# Editing a minibinder against the ATP synthase epsilon chain

Target, the ATP synthase epsilon chain from Planctomycetia: MNDPRLDLIIRTPRAIIFEGRVDSLRVASETGQVGIRPRMEPLVLAVEPGLVLVKSSGQTTYAGTAGGLLRCDGKQAHFLTPLAVYGSELETVASQLEAALDSPSVELEARETLGRLERSILRELQDSDEKRGQPNGKGV

Starting binder: MKKIIKFFKKILFNLKKQLKERMKRLNDEGGKMDKEEKRKLIDEIFELYEQYLYTQYILINFLKKFIQ

Backbone model:
């Protein structure tokens, strides 16, 4: 009678990219891969640009994102990112992400200017949450 | 135009400041917080980040229209 799953939302300011019930997900942080599972302790995590693996019902699907902030309380996982694509095939999602990140646009240029501020915020959060015992957790 | 961009940049820098303050509190006090107190601080950090991204999104859309 157990149903230990997560309610996952992956979204950008523009749209919900994925919403559904999943068994787990795996994201990349600056220090390595992190598994996000039901009933875990509350956390907030900075996610590096790249692929997110989503496991549900014995199948794996993928989100390609520009990175962002993930919050999980053990029941709900909420990943907020400026850019994401989602699909069932790894190479298709990876190719779509690569194309989206390489797009020459005014939007990309503006994002890069503001993105230094965003990445600085994310690094500071990552350092404080994952390196509790370490004396030098400040980012640049 | 340029005045609007300055206004948005000021908002973004203020949000960054608020985020840094909460992150410092989480770092300094997180180990001493009970689970519910820690959850509330995490939610505040996430909400500030949400505001930051949304503000950035609005500015980007404004810049796209201005350059068109």
């Amino acid at each position: 009678m157990n149903d230990p799953r997560l309610d996952l939302i992956i979204r950008t300011p523009r749209a919900i990219i994925f919403e559904g019930r999943v068994d787990s997900l795996r994201v990349a942080s600056e220090t390595g891969q992190v598994g996000i599972r039901p009933r875990m302790e509350p956390l907030v995590l900075a996610v590096e640009p790249g692929l997110v693996l989503v496991k549900s019902s014995g199948q794996t699907t993928y989100a390609g994102t520009a990175g962002g902030l993930l919050r999980c309380d053990g029941k709900q996982a909420h990943f907020l990112t400026p850019l994401a694509v989602y699909g069932s095939e790894l190479e298709t999602v990876a190719s779509q992400l690569e194309a989206a990140l390489d797009s020459p646009s005014v939007e990309l240029e503006a994002r890069e200017t503001l993105g230094r501020l965003e990445r600085s915020i994310l690094r500071e959060l990552q350092d404080s949450d994952e390196k509790r015992g370490q004396p030098n957790g400040k980012g640049v | 135009m340029k005045k609007i961009i300055k206004f948005f940049k000021k908002i973004l820098f203020n949000l960054k400041k608020q985020l840094k303050e909460r992150m410092k509190r989480l770092n300094d006090e997180g180990g001493k917080m009970d689970k519910e107190e820690k959850r509330k601080l995490i939610d505040e950090i996430f909400e500030l980040y949400e505001q930051y991204l949304y503000t950035q999104y609005i500015l980007i859309n404004f810049l796209k229209k201005f350059i068109q």

All structures and binding outcomes here are computer predictions, not measurements.

## Helix 2 and the target's strands

Round 1 tested F46A/Q56N in the binder's helix 2. Phe46 lay against the target's Leu69, Arg71, His78 and Leu80, while Gln56 grazed target Leu114 and Glu118. Following F46A/Q56N, predicted binding was greatly reduced, and the edits were dropped. The variant had no reliable docked position. Removing a large ring from the strands was the likelier cause, though neither edit was tested alone.

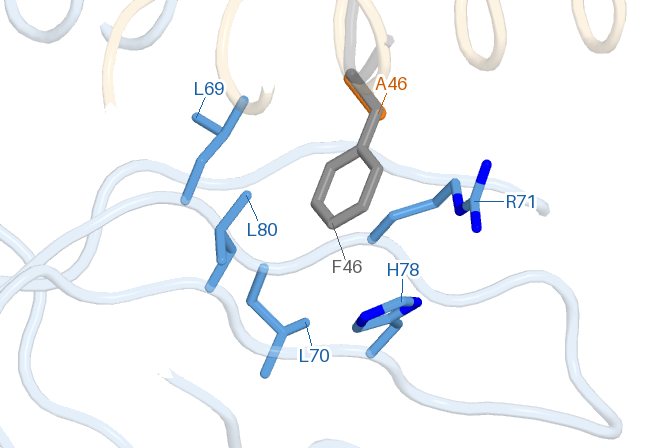
F46A laid onto the earlier pose, with the old side chain gray, the new one orange, and target Leu69, Arg71, His78 and Leu80 blue. Each close-up shows one of several predicted models, with close polar atoms joined by dashes; a bond that most other predictions lack is treated as absent in the text.

Round 2 tried L26A/E50L. Leu26, in helix 1, brushed target Val44, and Glu50 formed a salt bridge with target Arg11 while resting on Leu80. With L26A/E50L, the binder was expected to bind less tightly, so the starting design stayed. Docking was again uncertain. Leucine may have been a poor neighbor for the charged Arg11, or alanine may have weakened the binder's own packing.

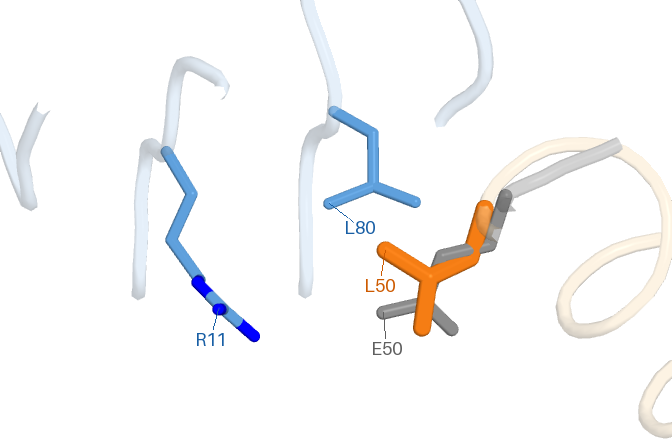
E50L beside target Arg11 and Leu80.

Round 3 made Y49H/Y54F. Tyr49 covered target Gly68, Leu69 and Leu80, and Tyr54 lightly touched target Pro13. Next to the best design so far, the Y49H/Y54F variant was predicted to bind worse and was set aside. It could not be placed with confidence. A smaller, more polar histidine plausibly covered the leucines less well than tyrosine had.

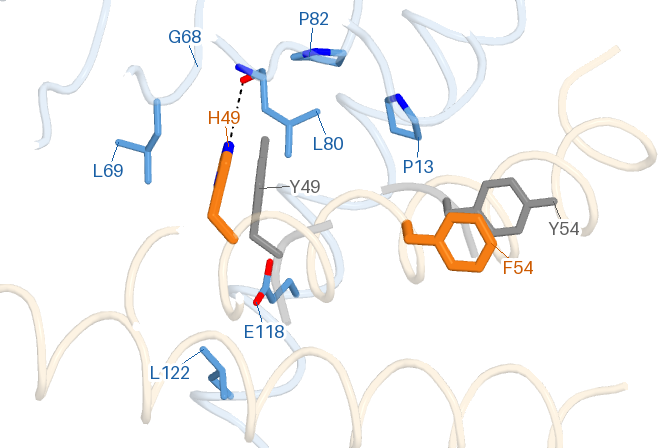
Y49H/Y54F near target Pro13, Gly68, Leu69 and Leu80.

## The C-terminal end of helix 2

Round 4 introduced K64I, where Lys64 had leaned on target Glu107 and formed a salt bridge with it. Following K64I, predicted binding was enhanced, and this became the best design so far. Ile64 packed against Val106 in the target's helical region. A nonpolar contact there was apparently worth more than an ion pair, which has to compete with water.

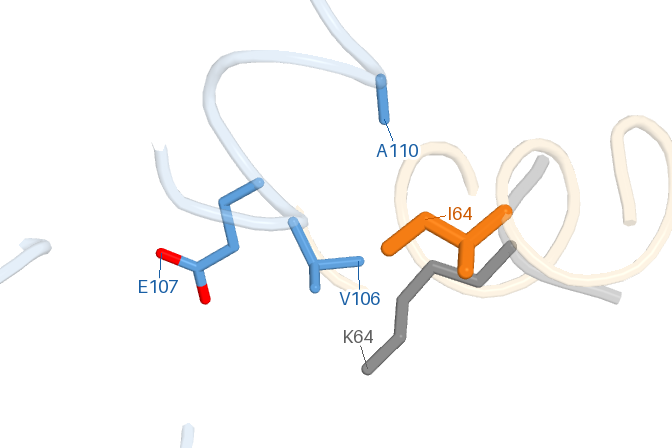
K64I near target Val106, Glu107 and Ala110, with the old binder laid onto the new pose.

Round 5 tested I67L, a helical turn further along, where Ile67 had no stable target contact. With I67L, the binder was expected to bind about as tightly, and the edit was not kept. Leu67 did reach target Val106, but a contact so near the chain's end may have added little.

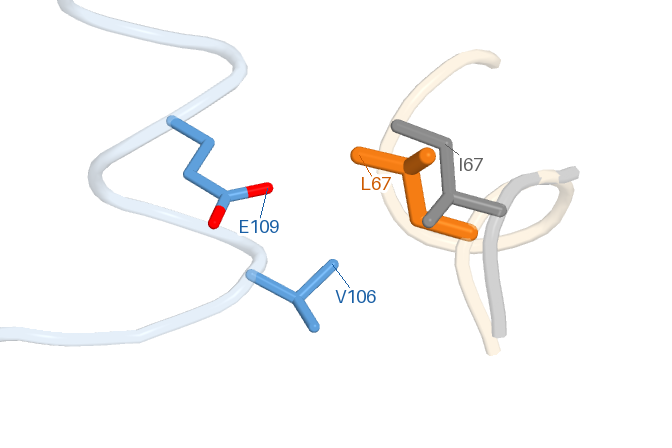
I67L near target Val106 and Glu109, with the old binder laid onto the new pose.

## The target's loops and the neighboring surfaces

Round 6 combined K38R/Y54F. Lys38 skimmed the target's loop residue Pro42, while Tyr54 now hydrogen-bonded to target Arg11 and rested on Pro13. Next to the best design so far, the K38R/Y54F variant was predicted to bind better, and both edits were carried forward. Arg38 hydrogen-bonded to the backbone of Pro42, whereas Phe54 made no lasting contact in this model. Arginine's reach and extra hydrogen-bond donors could explain the gain, although the pair was not separated.

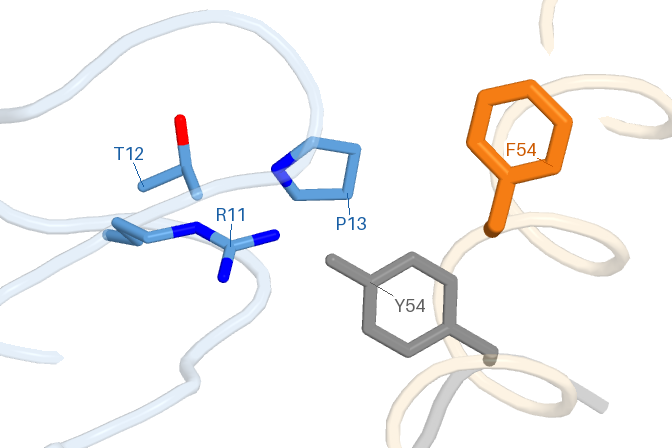
Y54F beside target Arg11, Thr12 and Pro13.

Round 7 tried F46W/L53K. Phe46 sat on target Leu69, Leu70, Arg71, His78 and Leu80, and Leu53 nestled among target Pro13, Leu80, Thr81 and Pro82. Following F46W/L53K, predicted binding was sharply reduced, and the pair was discarded. No dependable pose emerged. Tryptophan may have been too bulky, lysine may have put a charge into a largely nonpolar site, or both.

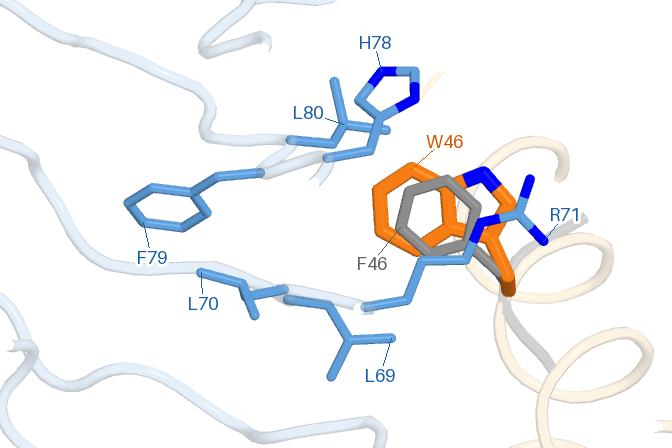
F46W against target Leu69, Leu70, Arg71, His78 and Leu80.

Round 8 made K16A/I58D, in helices 1 and 2 respectively. Neither old residue touched the target consistently. With K16A/I58D, the binder was expected to bind more tightly, and it became the best design so far. Ala16 only grazed target Ile121 and Asp58 had no regular partner, so the contacts did not explain the improvement.

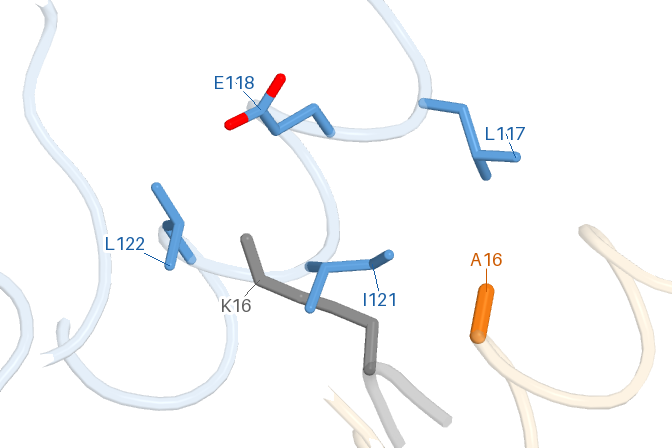
K16A near target Leu117, Glu118, Ile121 and Leu122.

Round 9 tested N27I/I45L. Asn27, in helix 1, had no regular target partner, and Ile45 packed on Val44 in a target strand. Next to the best design so far, the N27I/I45L variant was predicted to bind worse and was not retained. Ile27 found no steady contact either, and Leu45 merely brushed Val44 and Leu69. Moving the side chain's branch point outward may have loosened the fit.

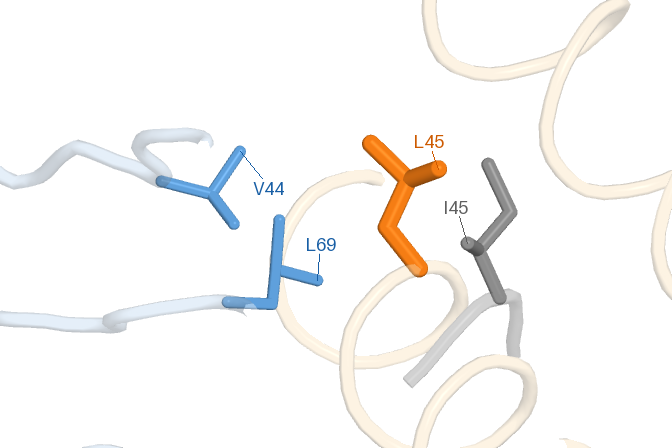
I45L beside target Val44 and Leu69.

Round 10 tried Y49M/I60Q. Tyr49 lay across target Gly68, Leu69 and Leu80, and Ile60 met Ala110, Arg111 and Leu114 in the target's helical region. Following Y49M/I60Q, predicted binding was greatly reduced, and the edits were dropped. Met49 kept only Leu69, Gln60 kept only Leu114, and the binder's Leu53 lost target Pro13. Giving up a broad ring and a branched nonpolar group together probably thinned the packing at both sites.

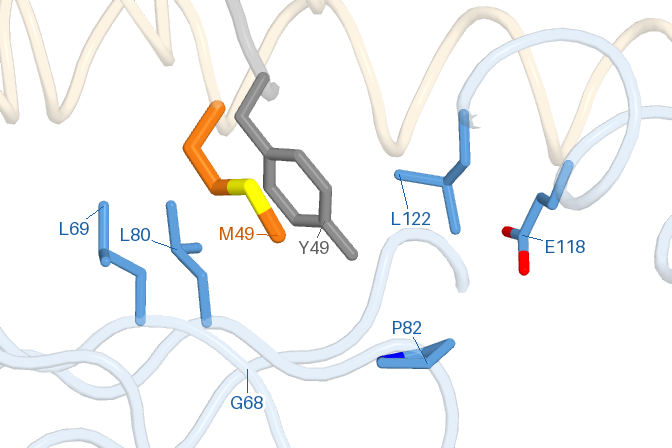
Y49M near target Gly68, Leu69 and Leu80.

## The periphery and the middle of helix 2

Round 11 introduced D28H in helix 1, where Asp28 made no persistent target contact. With D28H, the binder was expected to bind about as tightly, so Asp28 stayed. His28 did not engage the target either, suggesting that this position lay outside the working interface.

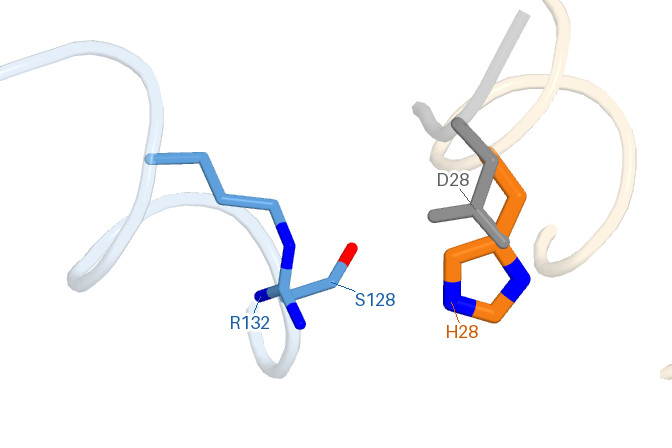
D28H near target Ser128 and Arg132.

Round 12 paired E50Q/I64K. Glu50 still bridged to target Arg11 and rested on Leu80, while Ile64 touched target Val106 and Glu107. Next to the best design so far, the E50Q/I64K variant was predicted to bind about equally well and was not adopted. Gln50 kept Leu80 without the salt bridge, and Lys64 traded Val106 for its former ion pair with Glu107. Since isoleucine had been favored in round 4, glutamine may have offset a loss at position 64.

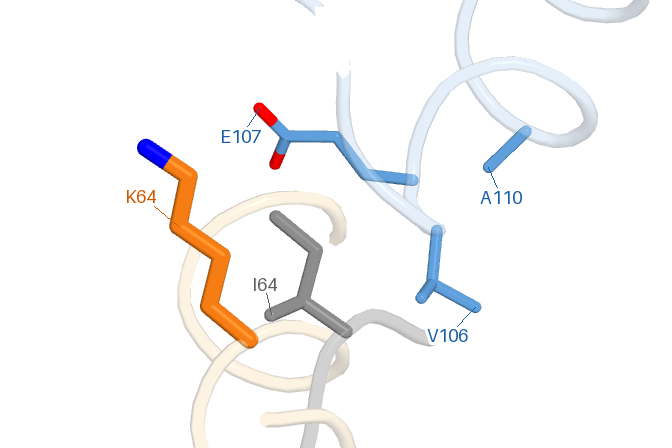
I64K near target Val106, Glu107 and Ala110.

Round 13 tested L53V/I64K. Leu53 contacted target Pro13, Leu80, Thr81 and Pro82, and Ile64 lay on target Val106 and Glu107. Following L53V/I64K, predicted binding was sharply reduced, and both were discarded. Val53 reached only Pro13, while Lys64 again paired with Glu107. The binder's Asn27, Tyr49 and Tyr52 gained contacts with the target's helical region, which did not compensate. I64K had been tolerated in round 12, so the shorter valine was the likelier culprit.

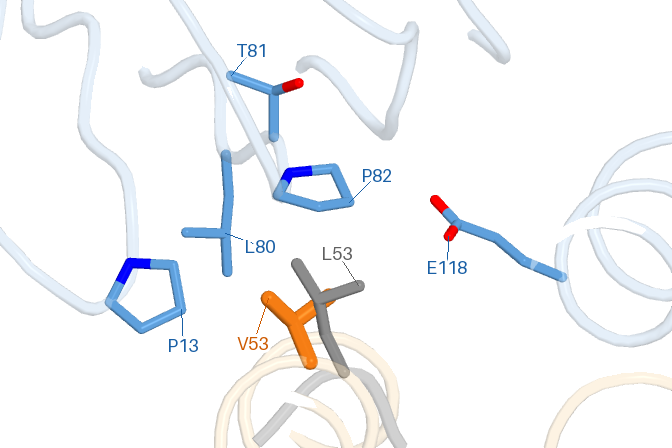
L53V among target Pro13, Leu80, Thr81 and Pro82.

Round 14 made Y52F, removing the hydroxyl from a ring that just touched target Glu118. With Y52F, the binder was expected to bind about as tightly, and Tyr52 was retained. Phe52 packed on target Leu117, Glu118 and Ile121. The added packing may simply have balanced the loss of a hydroxyl able to pair with Glu118.

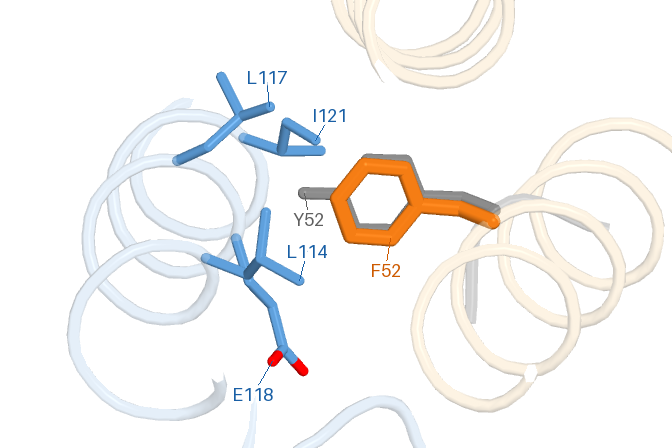
Y52F near target Leu117, Glu118 and Ile121.

Round 15 tried E50H alone, replacing the glutamate that paired with target Arg11 and lay on Leu80. Next to the best design so far, the E50H variant was predicted to bind better and was carried forward. His50 kept the Leu80 contact with no salt bridge. A polar but largely uncharged side chain perhaps covered Leu80 at less cost than a carboxylate while still tolerating Arg11. That reading also fitted the earlier glutamine and leucine variants, though both carried other edits.

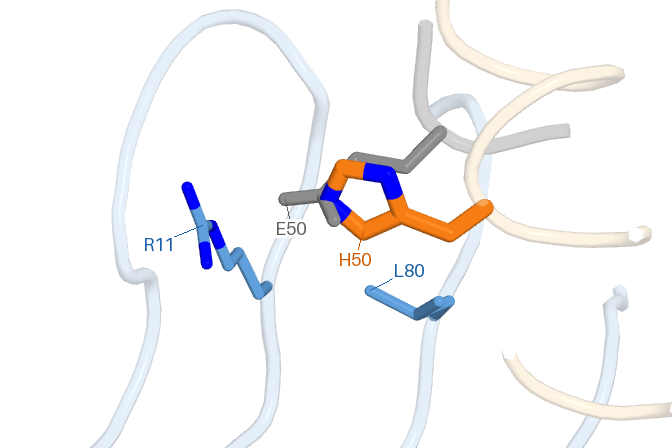
E50H beside target Arg11 and Leu80.

## Helix 1 and the target's helical region

Round 16 combined K9I/F54S. Lys9 ran along target Leu117 and Ile121, hydrogen-bonded to Ser120 and formed a salt bridge with Glu124. Phe54 by now rested on target Pro13. Following K9I/F54S, predicted binding was greatly reduced, and the pair was dropped. Ile9 only grazed Ile121, Ser54 only grazed Pro13, and the pose shifted. Despite new contacts elsewhere, the binder's Phe13 lost target Ile121 and Glu124, and its Lys17 lost target Leu125. Lysine's long nonpolar stem and charged tip had probably helped hold helix 1 in place.

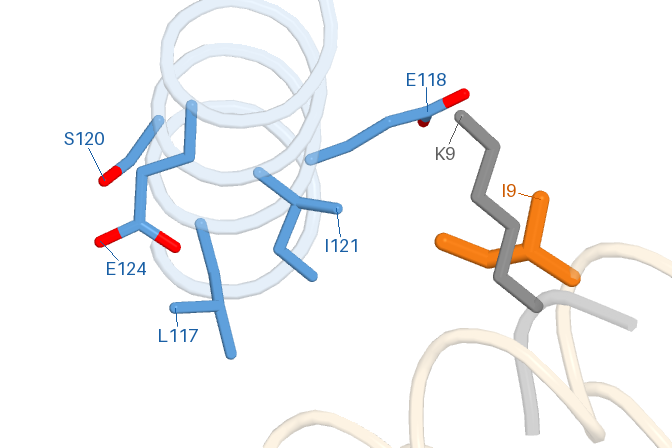
K9I near target Leu117, Ser120, Ile121 and Glu124.

Round 17 tested K9F/R38K. Lys9 had the same target partners, from Leu117 to Glu124, and Arg38 hydrogen-bonded to the backbone of target Pro42. With K9F/R38K, the binder was expected to bind less tightly, so neither edit was kept. Lys38 made no stable contact and the pose moved again. Phe9 and the binder's Leu59 met target Leu114, while binder Phe13 left target Ile121, Glu124 and Leu125. A ring apparently could not replace lysine's polar bonds either, though the lost Pro42 bond may have contributed.

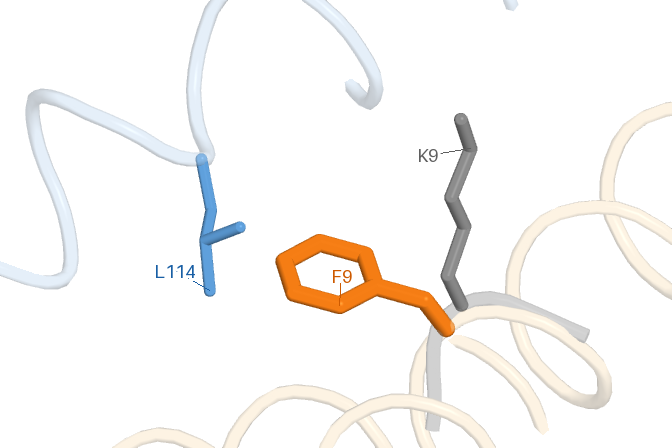
K9F near target Leu114, with the old binder laid onto the new pose.

Round 18 introduced K20W, where Lys20 had formed a salt bridge with target Asp129. Next to the best design so far, the K20W variant was predicted to bind about equally well and was not adopted. Trp20 spread over target Leu125, Asp129 and Asn136, while the binder's Tyr52 lost a hydrogen bond to target Glu118. The new packing seemed roughly to cancel the lost polar bonds.

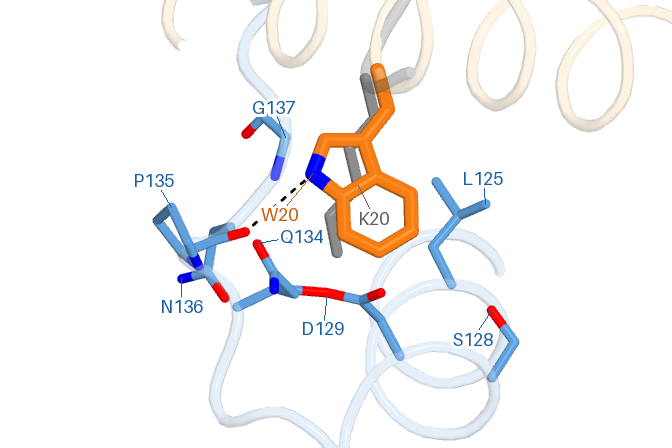
K20W near target Leu125, Asp129 and Asn136.

## What the target wants from a binder

The best design overall came from round 15 and carried K16A/K38R/E50H/Y54F/I58D/K64I. Its modelled interface was confident, and it was predicted to bind far better than the starting design.

Final binder: MKKIIKFFKKILFNLAKQLKERMKRLNDEGGKMDKEERRKLIDEIFELYHQYLFTQYDLINFLIKFIQ

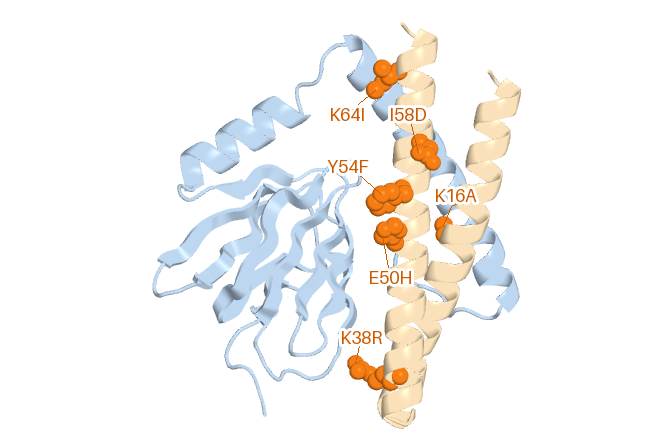
The whole final complex, with the target pale blue, the binder pale orange and side chains that differ from the start as orange spheres.

The predictions favored a well-fitted, mostly nonpolar face on helix 2. The binder's Phe46 and Tyr49 laid rings over target Leu69 and Leu80, Leu53 filled the space between target Pro13 and Pro82, Ile42 and Ile45 covered target Val44, and Ile60 met target Ala110 and Leu114. Edits at binder positions 45, 46, 49, 53 and 60 always came in pairs, so their individual weights remained uncertain.

Single edits supported isoleucine at binder position 64, against target Val106, and histidine at 50, against target Leu80. Each improved predicted binding while giving up a salt bridge. Polar contacts were favored elsewhere, again on paired evidence: binder Arg38 at the backbone of target Pro42, and binder Lys9 at target Ser120 and Glu124, with the nearby binder Phe13 covering target Ile121 and Leu125.

The predictions argued against shrinking, enlarging or adding charge to the binder's central nonpolar residues, and against a hydrophobic replacement for its Lys9. Extra packing at binder positions 20, 52 and 67 brought no predicted gain.